# Fitting a minibinder to the helices of a flagellar rod protein

A helical surface that mixes hydrophobic and charged side chains poses a double problem: a binder must cover the greasy groups while leaving the charges paired or in water. The target here, a flagellar basal body rod protein N-terminal domain-containing protein from Acidithiobacillus, presented such a surface to a 72-residue minibinder. All structures and outcomes were computed predictions, and none was measured.

Target sequence: MLQEVTYFGKALALRNAQLDVLTSNLANASTPGYKAKDLDFREAFAQALHTSGNQLGSLSHYIQYERGNSVGLDGNSVSPQQAMIQVTRTALDSEADESFAAGAAQNMIDAINTSTVY

Starting binder: PPSLAERFANSLEEHVVPPDEYVDELVEAAKRLAKKSPRMKSTIKVLLKVMKKEYPKHAETFQELYDELENN

Predicted starting complex, target first:
């Protein structure tokens, strides 16, 4: 129960970090020379699960330039459509992670209130 | 059923403007998300600005929400 709250809490914090990276791509979709970045969520989350407590550790190792993007004449590699999908998906995943963390905390409270040893 | 994020992503991957029924749902989700934090509000404002440019059919709807968030 507490482990579930910690796991979903780490997922939420990591989604927020991912969201910052992806939002920067959107904000710079017309900035000359800007290269789109992302955060490797799967690898970063796997590492976060091996870190004690609620700490995420350094995330800079998992931020990379997006591969496969076309580079425009101004040197910009942001695809507005791709960036919109990524931001929308990540924002809604962040909301889902928050709901799962709250649900896990409530399940723990409910188990304590029943005073039942399992 | 598929989540709002999955439906929106599938529409963009097919290069189809989101159906009108999804736009209302997306607007309500954006309002809900924007209330969660100043960080999320800033992200939603950026998203709306790009969506207005990329989906002119719904630009007025996205602009109205953008203006609402700007004033709060």
């Amino acid at each position: 129960m507490l482990q579930e709250v910690t796991y979903f809490g780490k997922a939420l914090a990591l989604r927020n970090a991912q969201l910052d990276v992806l939002t920067s791509n959107l904000a710079n979709a017309s900035t000359p020379g800007y290269k789109a970045k992302d955060l490797d969520f799967r690898e970063a989350f796997a590492q976060a699960l091996h870190t004690s407590g609620n700490q995420l550790g350094s995330l800079s190792h998992y931020i990379q330039y997006e591969r496969g993007n076309s580079v425009g004449l101004d040197g910009n590699s942001v695809s507005p459509q791709q960036a919109m999908i990524q931001v929308t998906r990540t924002a809604l995943d962040s909301e889902a992670d928050e709901s799962f963390a709250a649900g896990a905390a409530q399940n723990m409270i409910d188990a304590i209130n029943t005073s039942t040893v399992y | 059923p598929p989540s709002l994020a999955e439906r929106f992503a599938n529409s963009l991957e097919e290069h189809v403007v989101p159906p009108d029924e999804y736009v209302d749902e997306l607007v309500e989700a954006a309002k809900r998300l924007a209330k969660k934090s100043p960080r999320m509000k800033s992200t939603i404002k950026v998203l709306l600005k790009v969506m207005k440019k990329e989906y002119p059919k719904h630009a007025e709807t996205f602009q109205e929400l953008y203006d609402e968030l700007e004033n709060n």

Each design was made from, and compared with, the best binder so far, called the working design.

## Helix 3 and its flanks

The binder mutations K36H/Y55D ranked far lower than the start. Lys36 in helix 2 had formed a salt bridge with target Glu98, and loop residue Tyr55 had rested on target Met84. No reliable pose emerged, but losing the bridge or placing a carboxylate near methionine could each have been costly.

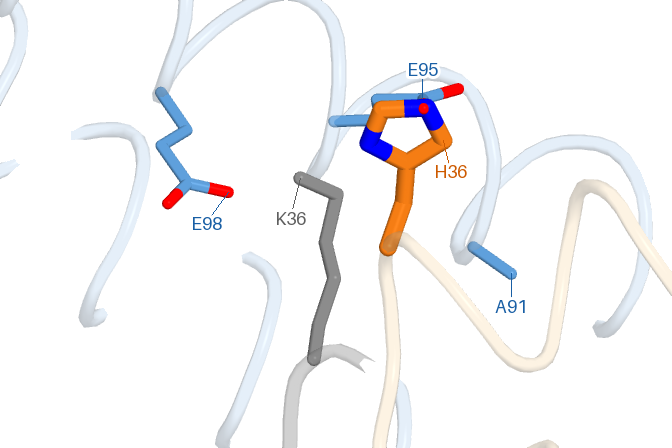
K36H is laid onto the earlier pose near target Ala91, Glu95 and Glu98, with the old side chain gray, the new one orange and target residues blue. In every panel, a dashed line is a polar contact in that particular model; the description keeps to bonds found in a majority of the models.

T43I, in helix 3, was predicted to weaken binding. Thr43 had touched target Leu19 and hydrogen-bonded to target Thr23. Isoleucine cannot make that bond, though its placement was too uncertain to establish a cause.

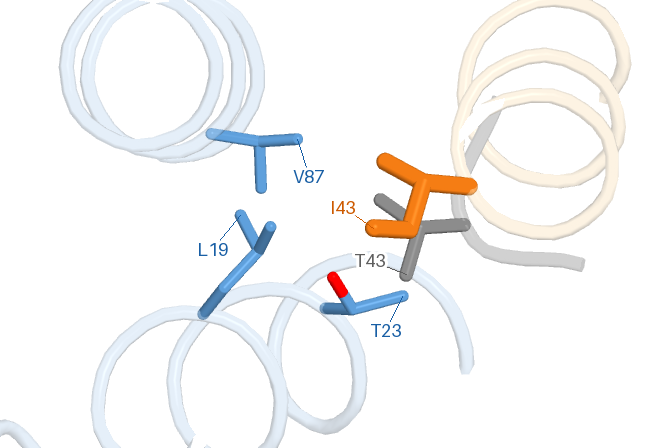
T43I is shown beside target Leu19, Thr23 and Val87.

Y55L ranked higher and became the working design. Unlike tyrosine, which had lain against target Met84, Leu55 made no consistent target contact here, so the contacts did not explain the gain.

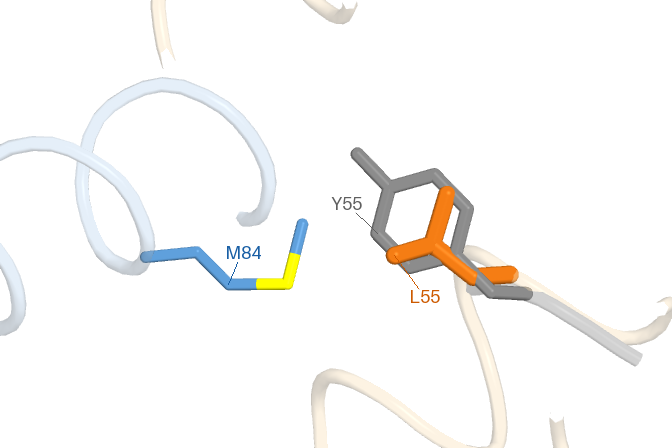
Y55L is shown with target Met84.

With T43F/V50Y, predicted binding weakened sharply. Thr43 had faced target Leu19 and Thr23, and Val50 had covered target Leu26 and Met84. Aromatic rings may have overcrowded this face of helix 3, but the complex could not be modelled confidently.

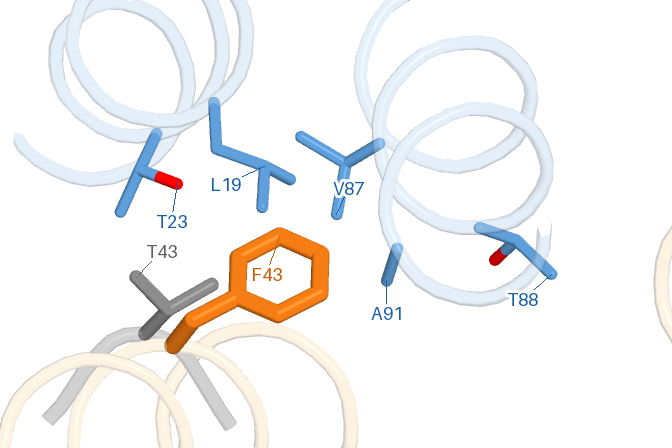
T43F appears among target Leu19, Thr23, Val87, Thr88 and Ala91.

L47F also ranked far lower. Leu47, in helix 3, had fitted among target Leu26, Met84 and Val87. The mutant had no dependable pose; a rigid ring was probably too large for that hydrophobic space.

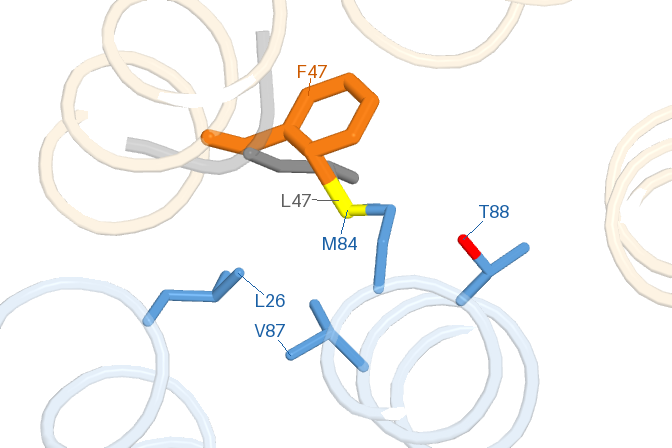
L47F appears among target Leu26, Met84, Val87 and Thr88.

## Helix 1 and binder position 43

F8L/A9G was predicted to strengthen binding and was carried forward. Phe8 had touched only target Thr88, whereas Leu8 also reached Ile85 and Arg89. Gly9 gave up alanine's contact with target Ile85, while binder Leu12 gained target Gln82 and Gln86, and Thr43 lost its hydrogen bond. Smaller side chains may have let helix 1 settle closer, although neither mutation was tested alone.

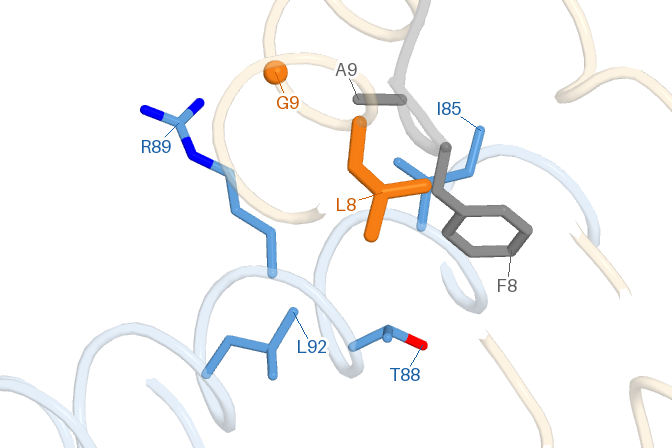
F8L/A9G is shown near target Ile85, Thr88, Arg89 and Leu92, with the old binder laid onto the new pose.

L8V/T43I ranked lower. Val8 kept target Thr88 but lost Ile85 and Arg89, while Ile43 touched the same residues as threonine. Valine's shorter reach was therefore the likelier problem.

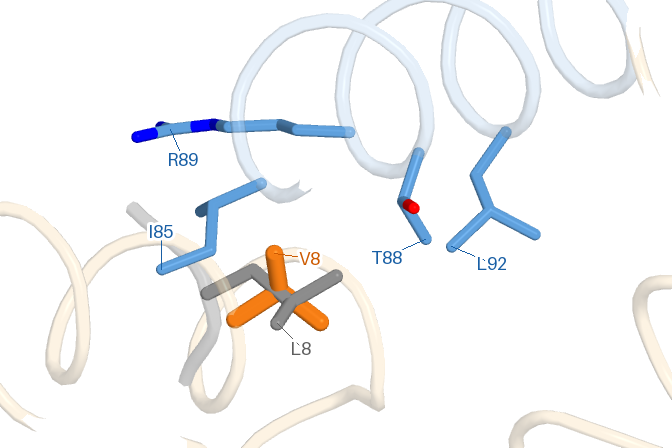
L8V is shown beside target Ile85, Thr88, Arg89 and Leu92.

P1S/T43I ranked higher, and both mutations entered the working design. Neither proline nor serine at the binder's N terminus engaged the target steadily, and Ile43 still lay against target Leu19 and Thr23. With threonine's hydrogen bond already gone, a more hydrophobic side chain may have paid off where it earlier had not. A contribution from Ser1 could not be excluded.

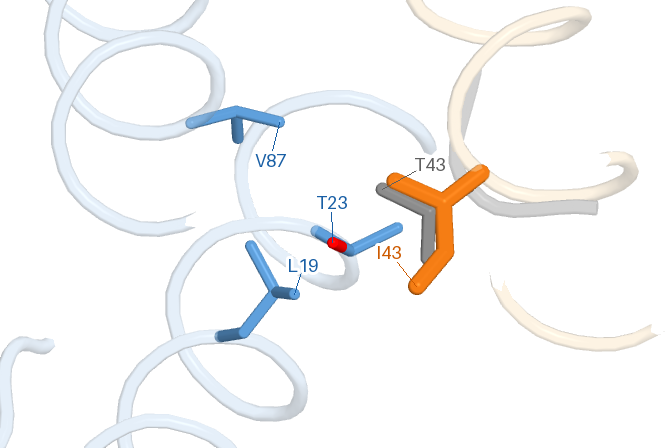
T43I is drawn with target Leu19, Thr23 and Val87.

The double reversion L8F/I43T was predicted to weaken binding. Thr43 recovered its hydrogen bond to target Thr23, but Phe8 touched only target Met84, and binder Leu12 lost target Gln82 and Gln86. The restored bond apparently could not offset the altered packing of helix 1.

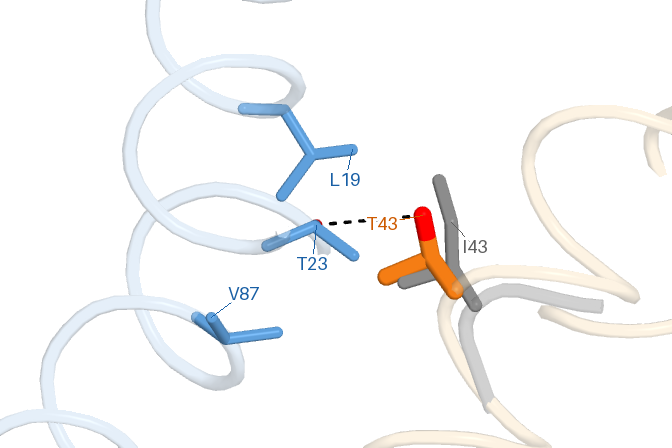
I43T is drawn with target Leu19, Thr23 and Val87.

## The acidic patch and the edge of helix 3

K36Y/V46L left the ranking essentially unchanged and was not kept. Tyr36 replaced the salt bridge to target Glu98 with packing and a hydrogen bond to target Glu95. Leu46 touched target Ala27 as well as Leu26, while binder Arg39 lost its hydrogen bond to the backbone of target Asn16. Gains and losses may have cancelled.

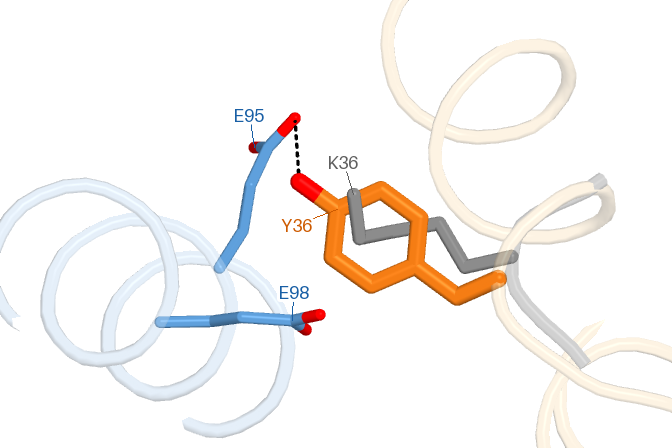
K36Y is shown beside target Glu95 and Glu98.

V46I likewise made no clear difference to predicted binding, so valine stayed. Isoleucine also extended from target Leu26 to Ala27, suggesting that extra hydrophobic contact here was worth little.

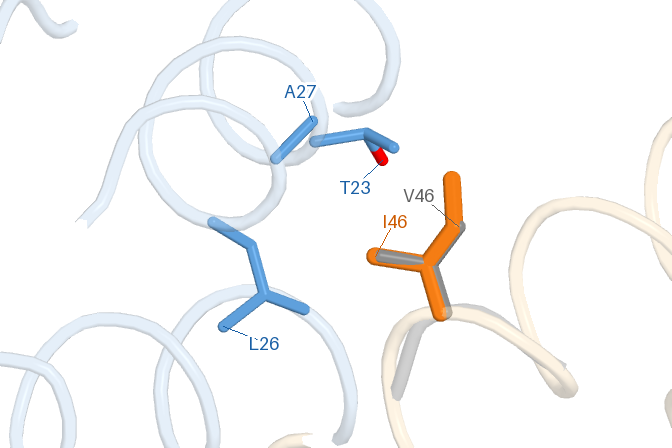
V46I is shown near target Thr23, Leu26 and Ala27.

R32E/L33F, in helix 2, ranked far lower. Arg32 had formed a salt bridge with target Glu95, and Leu33 had nestled against target Ala91, Leu92 and Glu95. Charge repulsion and crowding were both plausible, but the paired mutations gave no trustworthy pose to distinguish them.

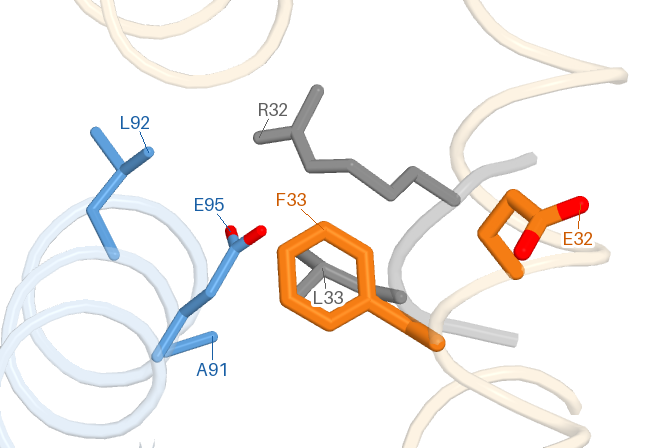
R32E/L33F appears with target Ala91, Leu92 and Glu95.

## Helix 1 and the following loop

V16I was predicted to weaken binding. Val16, in the loop, had only grazed target Ile85, and Ile16 found no steady partner. Binder Met51 replaced Leu55 against target Met84, but these small shifts offered no clear explanation.

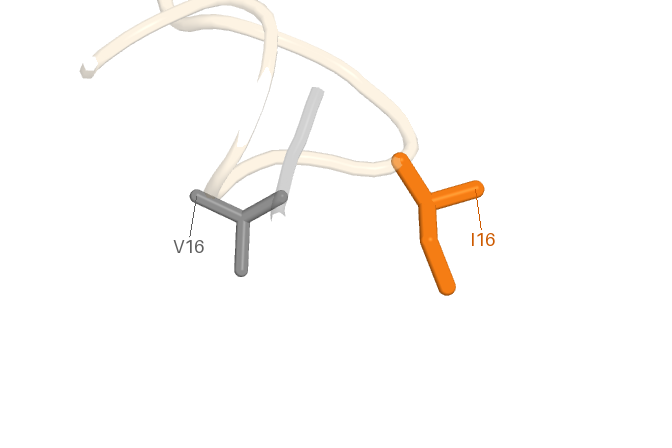
V16I is shown with the old binder laid onto the new pose and no target residue near enough to draw.

G9I ranked far below the working design. Ile9 pressed on target Arg89, which glycine had barely brushed, but binder Leu8 lost target Ile85 and Arg89, and binder Leu12 lost target Gln82. The added bulk probably propped helix 1 away, gaining a contact at its neighbours' expense.

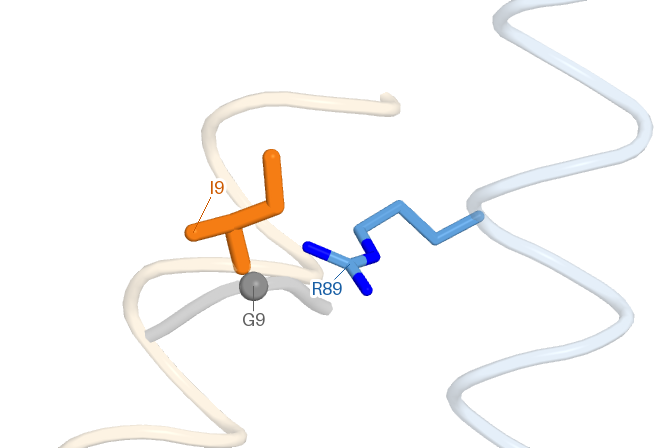
G9I is shown beside target Arg89.

## The hydrophobic centre

M40L/M51L, in helix 3, greatly weakened predicted binding. Leu40 retained target Leu19 and Ala91, and Leu51 leaned on target Pro80 and Met84, where methionine had made only glancing contact. However, binder Lys36 switched its salt bridge from target Glu98 to Glu95, and Ile43 lost target Thr23. Branched leucines may have shifted a fit that flexible methionines allowed, though neither mutation could be singled out.

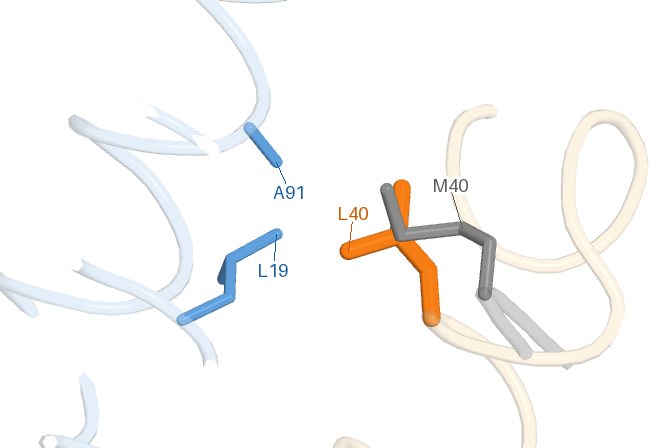
M40L is drawn with target Leu19 and Ala91.

L26Y, in the binder's helix 2, ranked far lower. Tyrosine lay against target Thr88, which leucine had scarcely reached. That added contact did not account for the drop; the larger ring might have strained the binder's own packing.

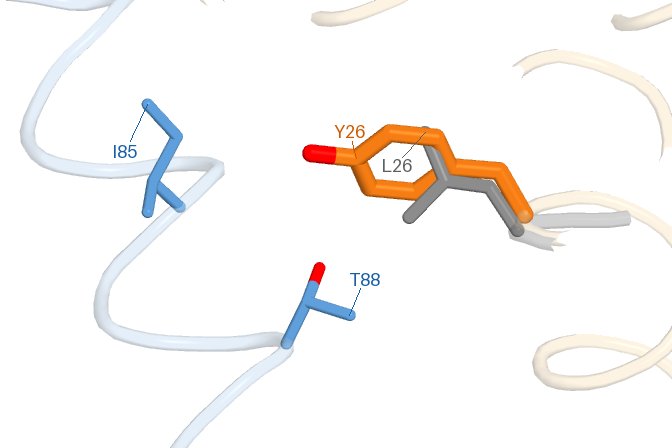
Binder mutation L26Y appears near target Ile85 and Thr88.

V50L ranked lower as well. Leu50 met the same target residues as valine, Leu26, Pro80 and Met84, while binder Met51 replaced Leu55 against target Met84. The longer side chain seemed to disturb a space that valine already filled.

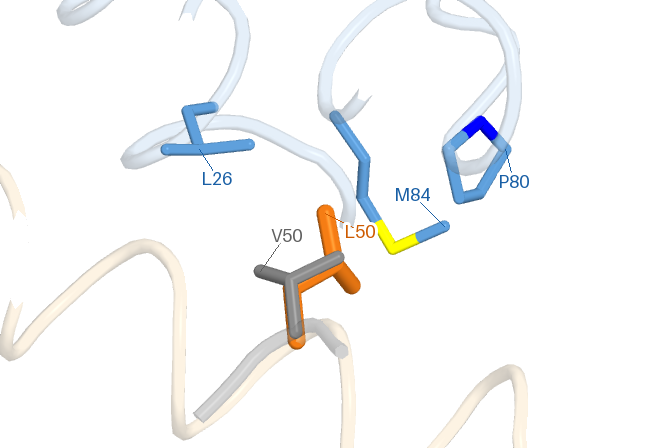
V50L appears among target Leu26, Pro80 and Met84.

## The whole interface

The best design carried P1S/F8L/A9G/T43I/Y55L. It ranked far higher than the start and had a confidently predicted interface, in which Leu55 did touch target Met84.

Final binder: SPSLAERLGNSLEEHVVPPDEYVDELVEAAKRLAKKSPRMKSIIKVLLKVMKKELPKHAETFQELYDELENN

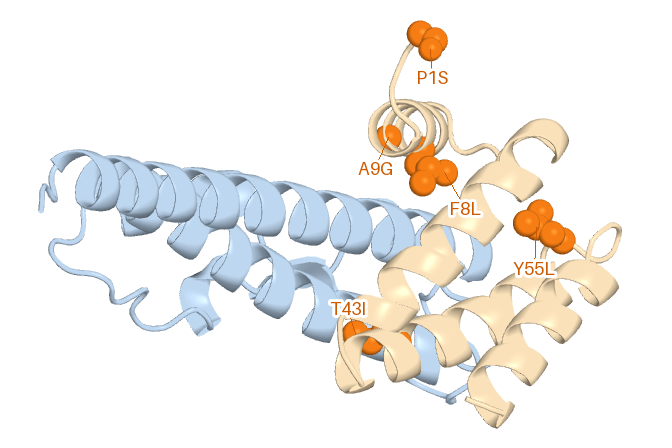
The final complex shows the target in pale blue, the binder in pale orange and side chains that differ from the start as orange spheres.

The predictions favored a closely fitted, nonaromatic hydrophobic centre. On binder helix 3, Met40 and Ile43 covered target Leu19, while Leu47 and Val50 spanned target Leu26 and Met84; the preference for isoleucine at 43 depended on the surrounding sequence. Helix 1 did best with Leu8 beside a tiny Gly9, lying with Leu4, Ala5 and Leu12 along the target helix from Gln82 to Leu92. Binder Leu33 added cover over target Ala91 and Leu92.

Around this centre, the favored design kept complementary polar groups: binder Arg32, Lys36 and Arg39 paired with target Glu95, Glu98 and Asp20, respectively, and binder Glu54 hydrogen-bonded to target Gln81. Tyrosine at binder position 36 and larger aliphatic residues at 46 were tolerated without benefit.

The predictions argued against bulk at binder positions 9 and 50, isoleucine at 16, and aromatic rings at 26 and 47. On the weaker evidence of paired mutations, they also disfavored rings at 8, 33 and 43, acids at 32 and 55, and exchanging both Met40 and Met51 for leucine.